Side-chain replacements in a minibinder against a nucleotidyltransferase-like protein

The target is a nucleotidyltransferase-like protein, or possibly one domain of it: MEKLCFPPLFTPGFHDVLDYDLKVLCVDRFPSSTRRGMLYCNYVQLTSQIRSINSQFKCFLELWVDGSFTTEKPEPDDIDLLLVADYHALNTVPPMFQSQLELLVDRDYIKQNYSIDLLLLYKNNPSSNYENDRMYWRGCFGYDRNEHPKGLARVTL

The starting binder has 93 residues: SEPLNKKEKKLLRLLMVQFVQALQAENQAKIEDPGARVTYKDIAETFDKFVVAVREDWKKKASKKQLKALEKVLKRLKLEVEALADDYLAYLN

Predicted complex (target, then binder):
Amino acid sequence: MEKLCFPPLFTPGFHDVLDYDLKVLCVDRFPSSTRRGMLYCNYVQLTSQIRSINSQFKCFLELWVDGSFTTEKPEPDDIDLLLVADYHALNTVPPMFQSQLELLVDRDYIKQNYSIDLLLLYKNNPSSNYENDRMYWRGCFGYDRNEHPKGLARVTL
Amino acid sequence: SEPLNKKEKKLLRLLMVQFVQALQAENQAKIEDPGARVTYKDIAETFDKFVVAVREDWKKKASKKQLKALEKVLKRLKLEVEALADDYLAYLN
């Protein structure tokens, strides 16, 4: 069955929120949902790891939260996240934490263990143009399947 | 040591993360004490305890094939921990 297009929870554009605001807006408003609580718990577990690394190495800037979790869909399958990372700062992370970073950027591992589709957008990567890549992802996240504008949540790290 | 396939490499990465967590937890008192230092002996002792705990946990649930893969990865883990020992001490001290 093809995915139904559910109304978005956010008006077009970025909405700067705290992790708790996501709980209120995307979980607490759906008391009959069996999946949204589990998805939020996984989000908290994953973002706790991201914040722990970031507290030491200042290598992550923000998260964009998108997908059916941010729509009126009663039982979303996953959360779509985009993590904005400083490529230069990531290269200075000590070898001791390299395996943790490798697991974090492994989309299959993260999807399997957290039901999160985690994408990376790199700032300060000499092999890419950050402003062009950011514009591309705003296009992917900021419009629905019918190319109508929709909002996305943004969490500062 | 033997080359690791994709699943074995992912297991190695996971065990590396878990070992780093065990190393910090087992040695937290020394890490927090400006007059103390974590040593190579501390790393070795934490590693031995960690390996025992991993083997005990896996024996409860894993197949013979899975246990064979685990032992291959644990041999490689030992080499990786030995190669990173100086980095561990530099960070922890």

Effects on binding are inferred from modelled complexes and an assessment of their interfaces, so structures and outcomes alike are computed, not measured.

Trial 1 makes Arg13Lys and Leu14Glu in binder helix 1, and predicted affinity increases greatly. Lysine keeps arginine's salt bridge to target Glu102 and its packing against Leu103. Position 14 leaves target Leu103 to lie against Tyr109 and hydrogen bond to it, while binder Tyr91 picks up target Phe57 and Pro94. A carboxylate is a natural partner for a tyrosine hydroxyl, though this trial cannot divide the credit between the replacements. Both carry forward in the incumbent, the best design so far.

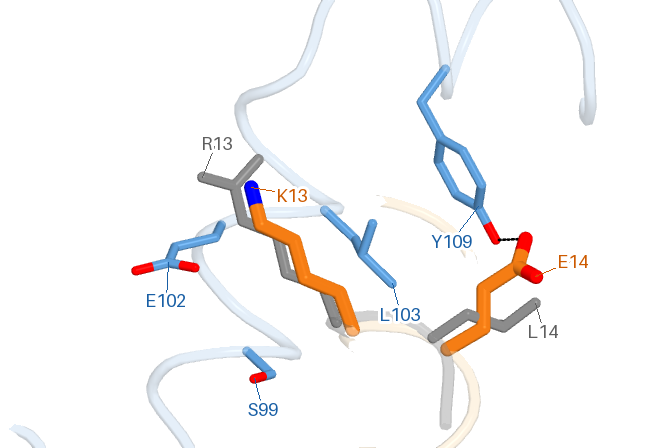
Arg13Lys and Leu14Glu beside target Ser99, Glu102, Leu103 and Tyr109, with old side chains gray, new ones orange and target residues blue. Only one of the repeated predictions is pictured each time, with dashes for its possible hydrogen bonds; the discussion ignores those that don't recur across predictions.

Trial 2 puts Leu92Tyr into binder helix 3, which is predicted to impair binding. Either side chain rests on target Met96, but binder Val20 and Gln24 now lose that methionine, and binder Tyr91 loses target Phe57. The larger ring may crowd its neighbors, and Leu92 stays.

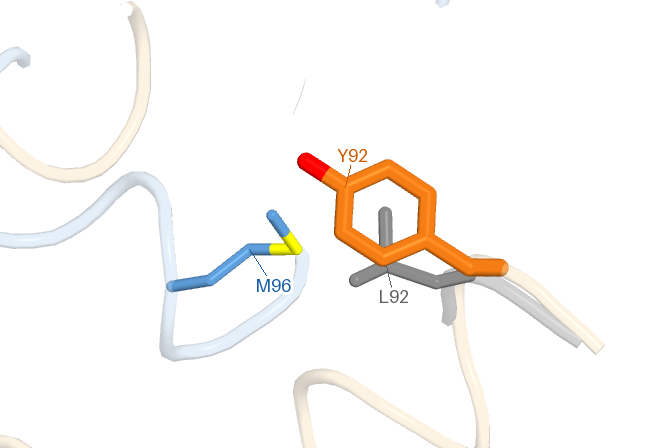
Leu92Tyr beside target Met96.

Trial 3, Lys13Ser, is predicted to destabilize the complex severely. Serine still meets target Leu103 but gives up both the packing and the salt bridge with Glu102. A short, neutral side chain seems a poor match for that acid, so the incumbent keeps lysine.

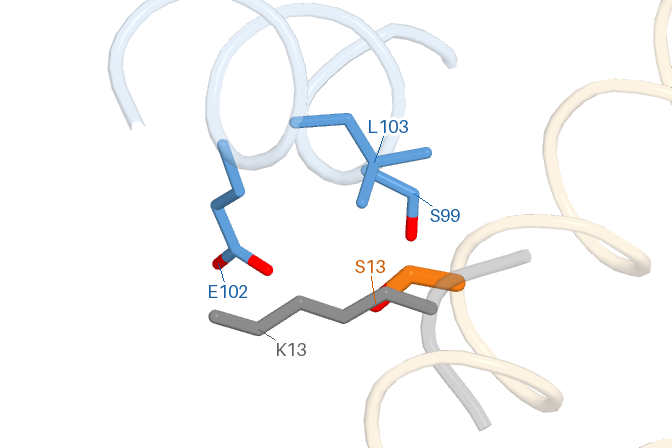
Lys13Ser with target Ser99, Glu102 and Leu103.

Trial 4 makes Tyr88Met in helix 3, and by the model the design is more likely to bind. Position 88 remains against target Met96. Binder Met16 comes into contact with target Ser99, while binder Gln24 and Leu92 let go of Met96. A flexible, nonpolar methionine may fit around the target's methionine more easily than a rigid ring does. Met88 joins the incumbent.

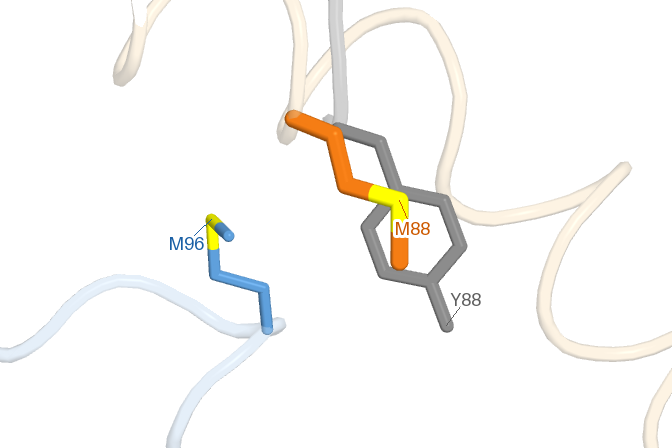
Tyr88Met next to target Met96.

Trial 5 is Val17Gln in helix 1, and predicted affinity decreases sharply. Valine sits against target Ser99 and Gln100, whereas the variant cannot be placed reliably on the target. Although both partners are polar, the space probably suits a compact nonpolar group better than a longer amide. Val17 is retained.

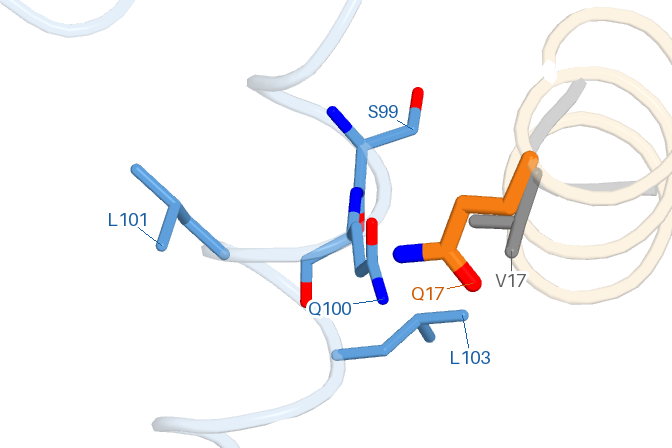
Val17Gln, laid onto the earlier design's pose, with target Ser99, Gln100, Leu101 and Leu103.

Trial 6 restores arginine with Lys13Arg and is predicted to impair binding. Both residues lie along target Ser99, Glu102 and Leu103 and form the salt bridge to Glu102, so the contacts do not explain the difference. Lysine stays.

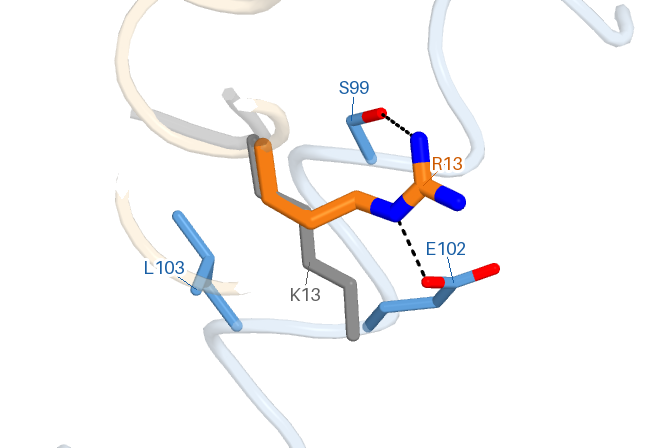
Lys13Arg with target Ser99, Glu102 and Leu103.

Trial 7 combines Lys10Thr and Gln21Asn in helix 1 with Ala69Val in helix 3, and the set is predicted to stabilize the complex. Position 10 trades a salt bridge with target Asp106 for packing against Tyr109, the ring that binder Glu14 already engages. Positions 21 and 69 make no consistent target contact before or after. Exposed salt bridges often contribute little, so the trade could be favorable, but effects within the binder from the other two replacements may also matter. All three enter the incumbent.

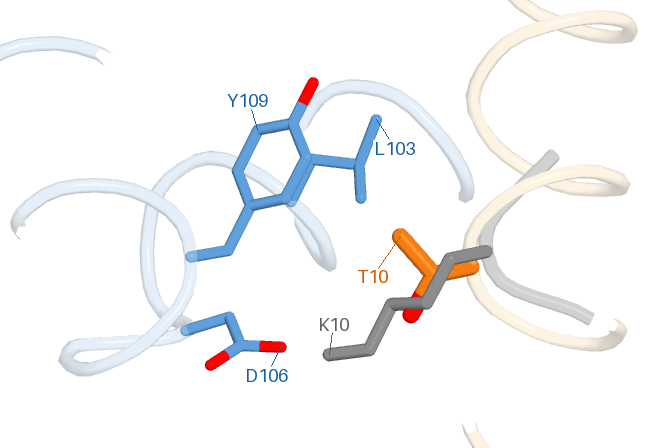
Lys10Thr among target Leu103, Asp106 and Tyr109.

Trial 8 repeats Lys13Ser on this new incumbent, and the model finds it far less likely to bind. Serine holds only target Ser99, losing Glu102 and Leu103, and binder Glu14 parts from target Tyr109. Binder Met16 moves from target Ser99 to Met96, binder Val17 reaches target Phe97, and binder Lys6 forms a salt bridge with target Asp106. These gains evidently do not compensate, which suggests that Lys13 helps position the whole helix. The variant is dropped.

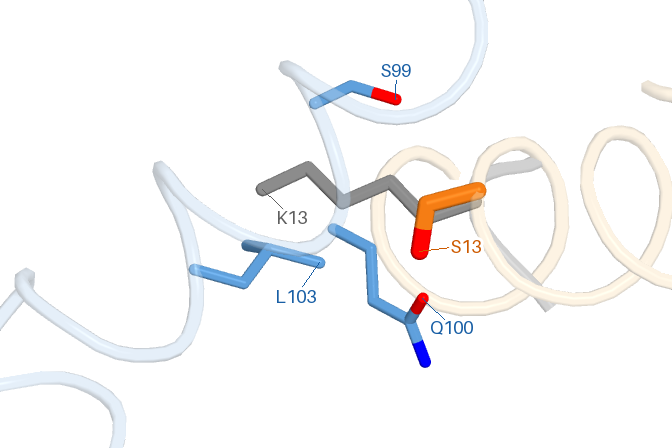
Lys13Ser, with the old binder laid onto the new pose, near target Ser99, Gln100 and Leu103.

Trial 9 brings together Thr10Ser, Met16Gln and Tyr91Phe, with a large decrease in predicted affinity. No dependable pose emerges, so only the old contacts can be read. Thr10 loses a methyl group beside target Tyr109, and Met16 turns polar beside target Ser99. Tyr91, in helix 3, loses the hydroxyl that presumably makes its hydrogen bond to target Gln56. Any of these could be responsible, and none is kept.

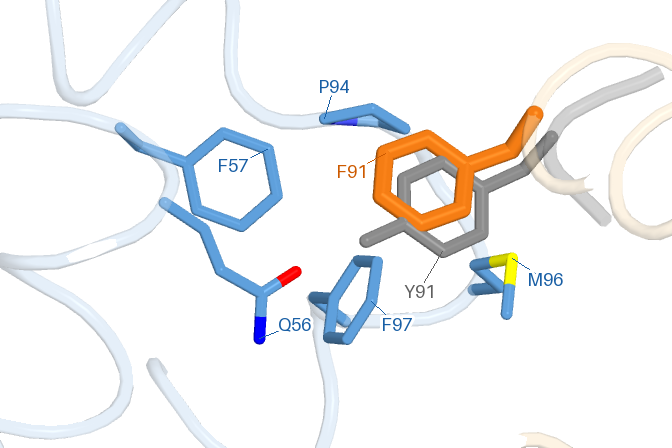
Tyr91Phe with target Gln56, Phe57, Pro94, Met96 and Phe97.

Trial 10 makes Lys13Leu, Asp87Ala and Tyr91Leu, which together are predicted to impair binding severely. Again the binder's placement is uncertain. The set removes the charge facing target Glu102, shortens the side chain on target Pro95, and takes away the ring lying among target Phe57, Pro94, Met96 and Phe97. With both contacting helices altered, the cause cannot be singled out. The incumbent stands.

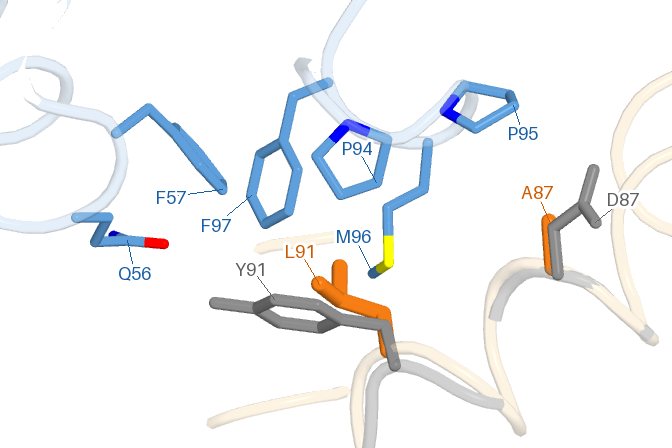
Tyr91Leu and Asp87Ala, laid onto the earlier design's pose, with target Gln56, Phe57, Pro94, Pro95, Met96 and Phe97.

Trial 11 is Lys13Thr alone, and predicted affinity decreases steeply. The binder shifts, leaving threonine against target Gln49 and Gln100, hydrogen bonded to the latter. Binder Thr10 and Glu14 both leave target Tyr109. Thr10 instead bonds to the backbone of target Gln45, and binder Lys6 finds target Tyr114 and the Asn113 backbone. As with serine, a short side chain seems unable to anchor the helix at Glu102, and new hydrogen bonds do not make up for it. Lys13 remains.

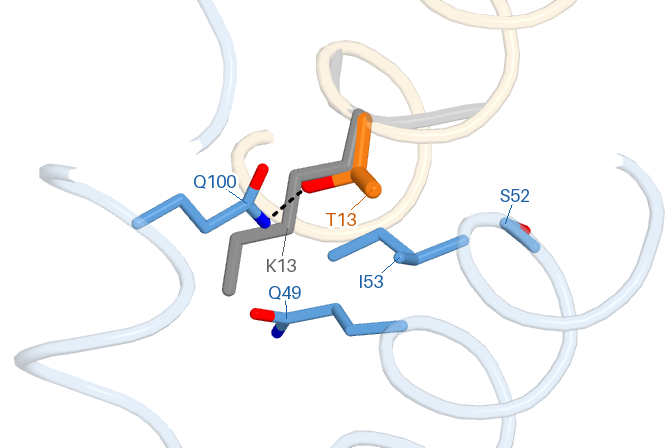
Lys13Thr, with the old binder laid onto the new pose, near target Gln49, Ser52, Ile53 and Gln100.

Trial 12 makes Met88Glu, leaving the design much less likely to bind, by the model. Glutamate still touches target Met96, so the explanation probably lies in the chemistry of the contact. A carboxylate pressed against a nonpolar side chain gives up water without gaining a charged partner, a cost that neither methionine nor tyrosine pays so heavily. Met88 is kept.

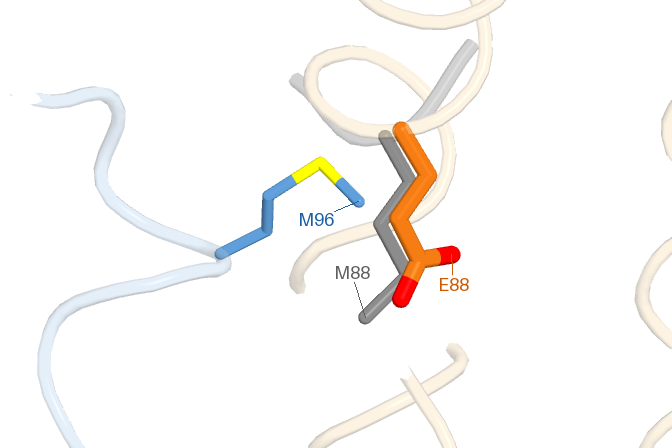
Met88Glu beside target Met96.

Trial 13 pairs Lys13Asn with Gln24Val and is predicted to destabilize the complex. Asparagine hydrogen bonds to target Ser99 and Glu102 and still meets Leu103, but the salt bridge is gone. Position 24, in helix 1, loses a glancing contact with target Phe97. Elsewhere, binder Lys6 pairs with target Asp106 and binder Glu14 reaches target Leu103. Keeping a polar link to Glu102 may be why the loss is smaller than with serine or threonine, though Val24 clouds the comparison. Neither replacement is adopted.

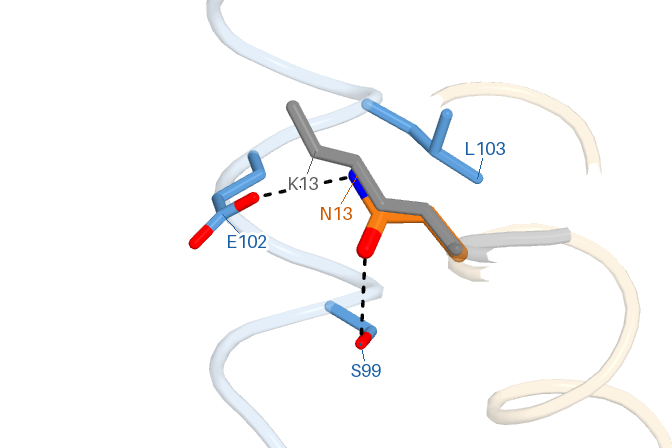
Lys13Asn with target Ser99, Glu102 and Leu103.

Trial 14 combines Lys13Arg with Leu84Met, and predicted affinity decreases. Arginine keeps all of lysine's partners. Methionine, in helix 3, adds target Met96 to leucine's contact with Pro95, and binder Lys6 gains a salt bridge to target Asp108. Arginine alone was unfavorable in trial 6, so Met84 need not be at fault. The incumbent is unchanged.

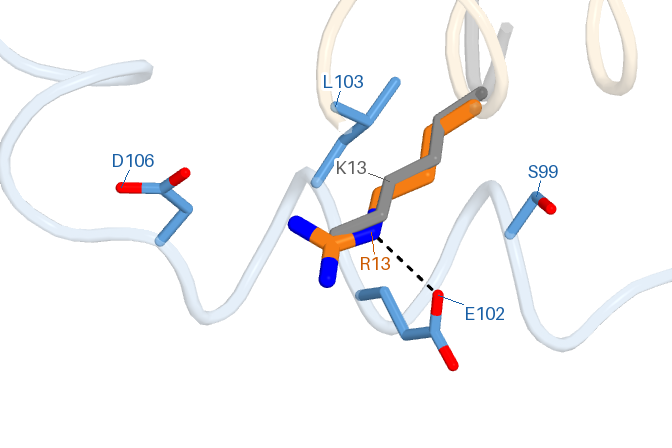
Lys13Arg with target Ser99, Glu102, Leu103 and Asp106.

Trial 15, Lys6Arg near the start of helix 1, leaves predicted affinity about the same. Lysine only grazes target Asp108, while arginine forms a salt bridge with it. An ion pair at the edge of an interface competes with water, which may be why it brings no clear benefit. Lys6 stays.

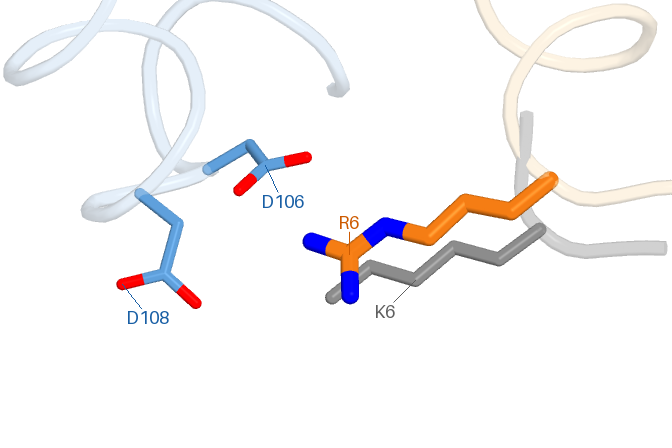
Lys6Arg near target Asp106 and Asp108.

Trial 16 makes Val20Thr, Met88Leu and Leu92Ile, and the set is predicted to destabilize the complex greatly. Position 20, in helix 1, keeps target Met96 but loses Phe97. Leu88 still meets Met96, and position 92 has no lasting target contact either way. A hydroxyl in this nonpolar patch could be costly, as could a branched side chain at 88, but the effects are not separated. All three are discarded.

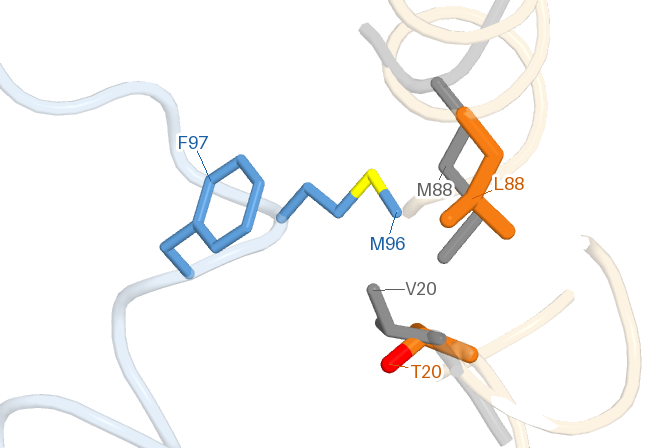
Val20Thr and Met88Leu with target Met96 and Phe97.

Trial 17 introduces Glu14Thr, Gln24Leu and Tyr91Ile, and the model makes this design less likely to bind. Thr14 loses the hydrogen bond to target Tyr109 and merely brushes it and Leu103, while Leu24 only skims target Met96 and Phe97. Ile91 keeps target Pro94 and Met96 but loses both phenylalanines and the bond to Gln56. Binder Lys6 gains a salt bridge to target Asp108. The thinner contacts at 14 and 91 plausibly account for the result, and the incumbent holds.

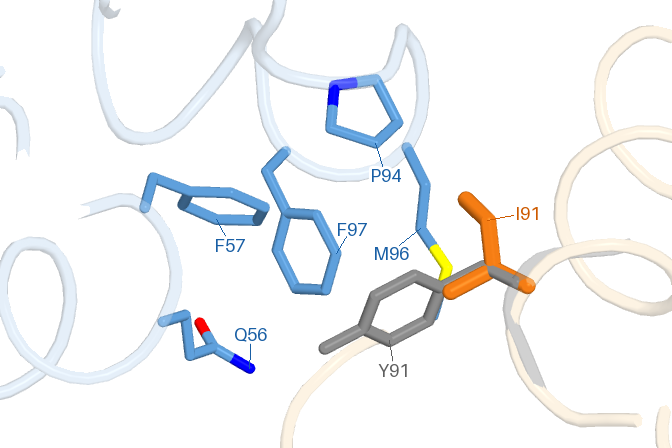
Tyr91Ile with target Gln56, Phe57, Pro94, Met96 and Phe97.

Trial 18 applies Lys13Arg by itself to the incumbent, and it is again predicted to impair binding. Arginine retains the salt bridge to target Glu102 and the contacts with Ser99 and Leu103, but no longer packs against Glu102. Since trial 6 went the same way with that packing intact, lysine's slimmer end may simply fit better than a broad guanidinium group. Lysine is retained.

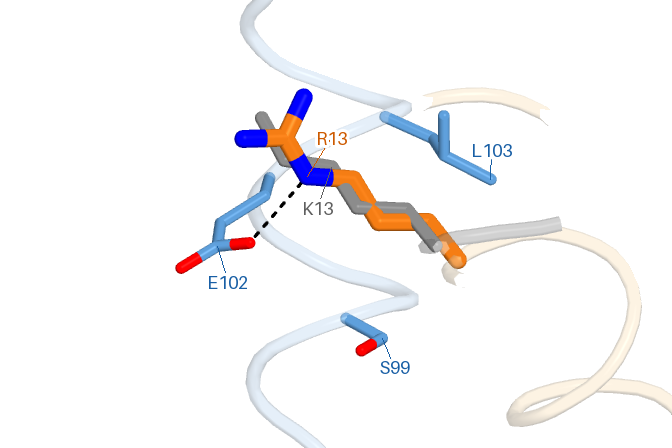
Lys13Arg beside target Ser99, Glu102 and Leu103.

The best design overall is the incumbent from trial 7, carrying Lys10Thr, Arg13Lys, Leu14Glu, Gln21Asn, Ala69Val and Tyr88Met. Its interface is modelled with confidence, and its predicted affinity is far above that of the start.

Its sequence is: SEPLNKKEKTLLKELMVQFVNALQAENQAKIEDPGARVTYKDIAETFDKFVVAVREDWKKKASKKQLKVLEKVLKRLKLEVEALADDMLAYLN

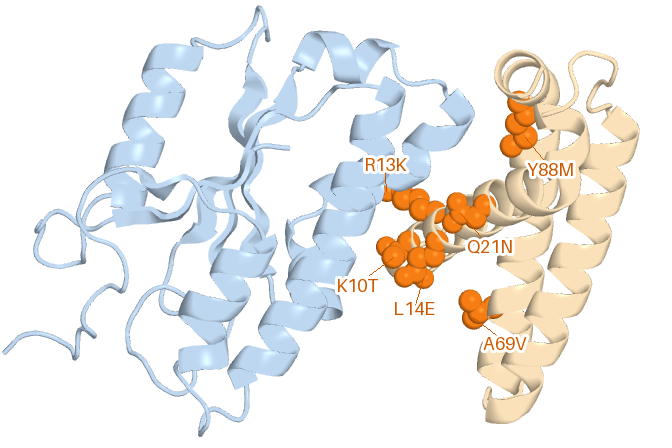
The whole final complex, with the target pale blue, the binder pale orange and side chains that differ from the start as orange spheres.

Against this target, the predictions favor a binder that engages two neighboring surfaces. On the more polar one, binder helix 1 does best with lysine at 13, lying along target Ser99 and Leu103 and pairing with Glu102. Arginine is poorer there, and serine and threonine are much poorer. Compact Val17 suits target Ser99 and Gln100, with binder Met16 alongside. Binder Thr10 and Glu14 engage target Tyr109, although their support comes only from combined replacements.

On the nonpolar surface, from target Pro94 to Phe97, the predictions favor methionine at binder position 88, against target Met96. Binder Val20 covers target Met96 and Phe97, binder Leu84 and Asp87 rest on target Pro95, and binder Tyr91 combines aromatic packing with a hydrogen bond to target Gln56, though none of these four is varied alone. The modelled results argue against a short side chain at 13, a long polar one at 17, a negative charge at 88 and a bulky ring at 92, and they show no clear reward for an extra salt bridge from position 6.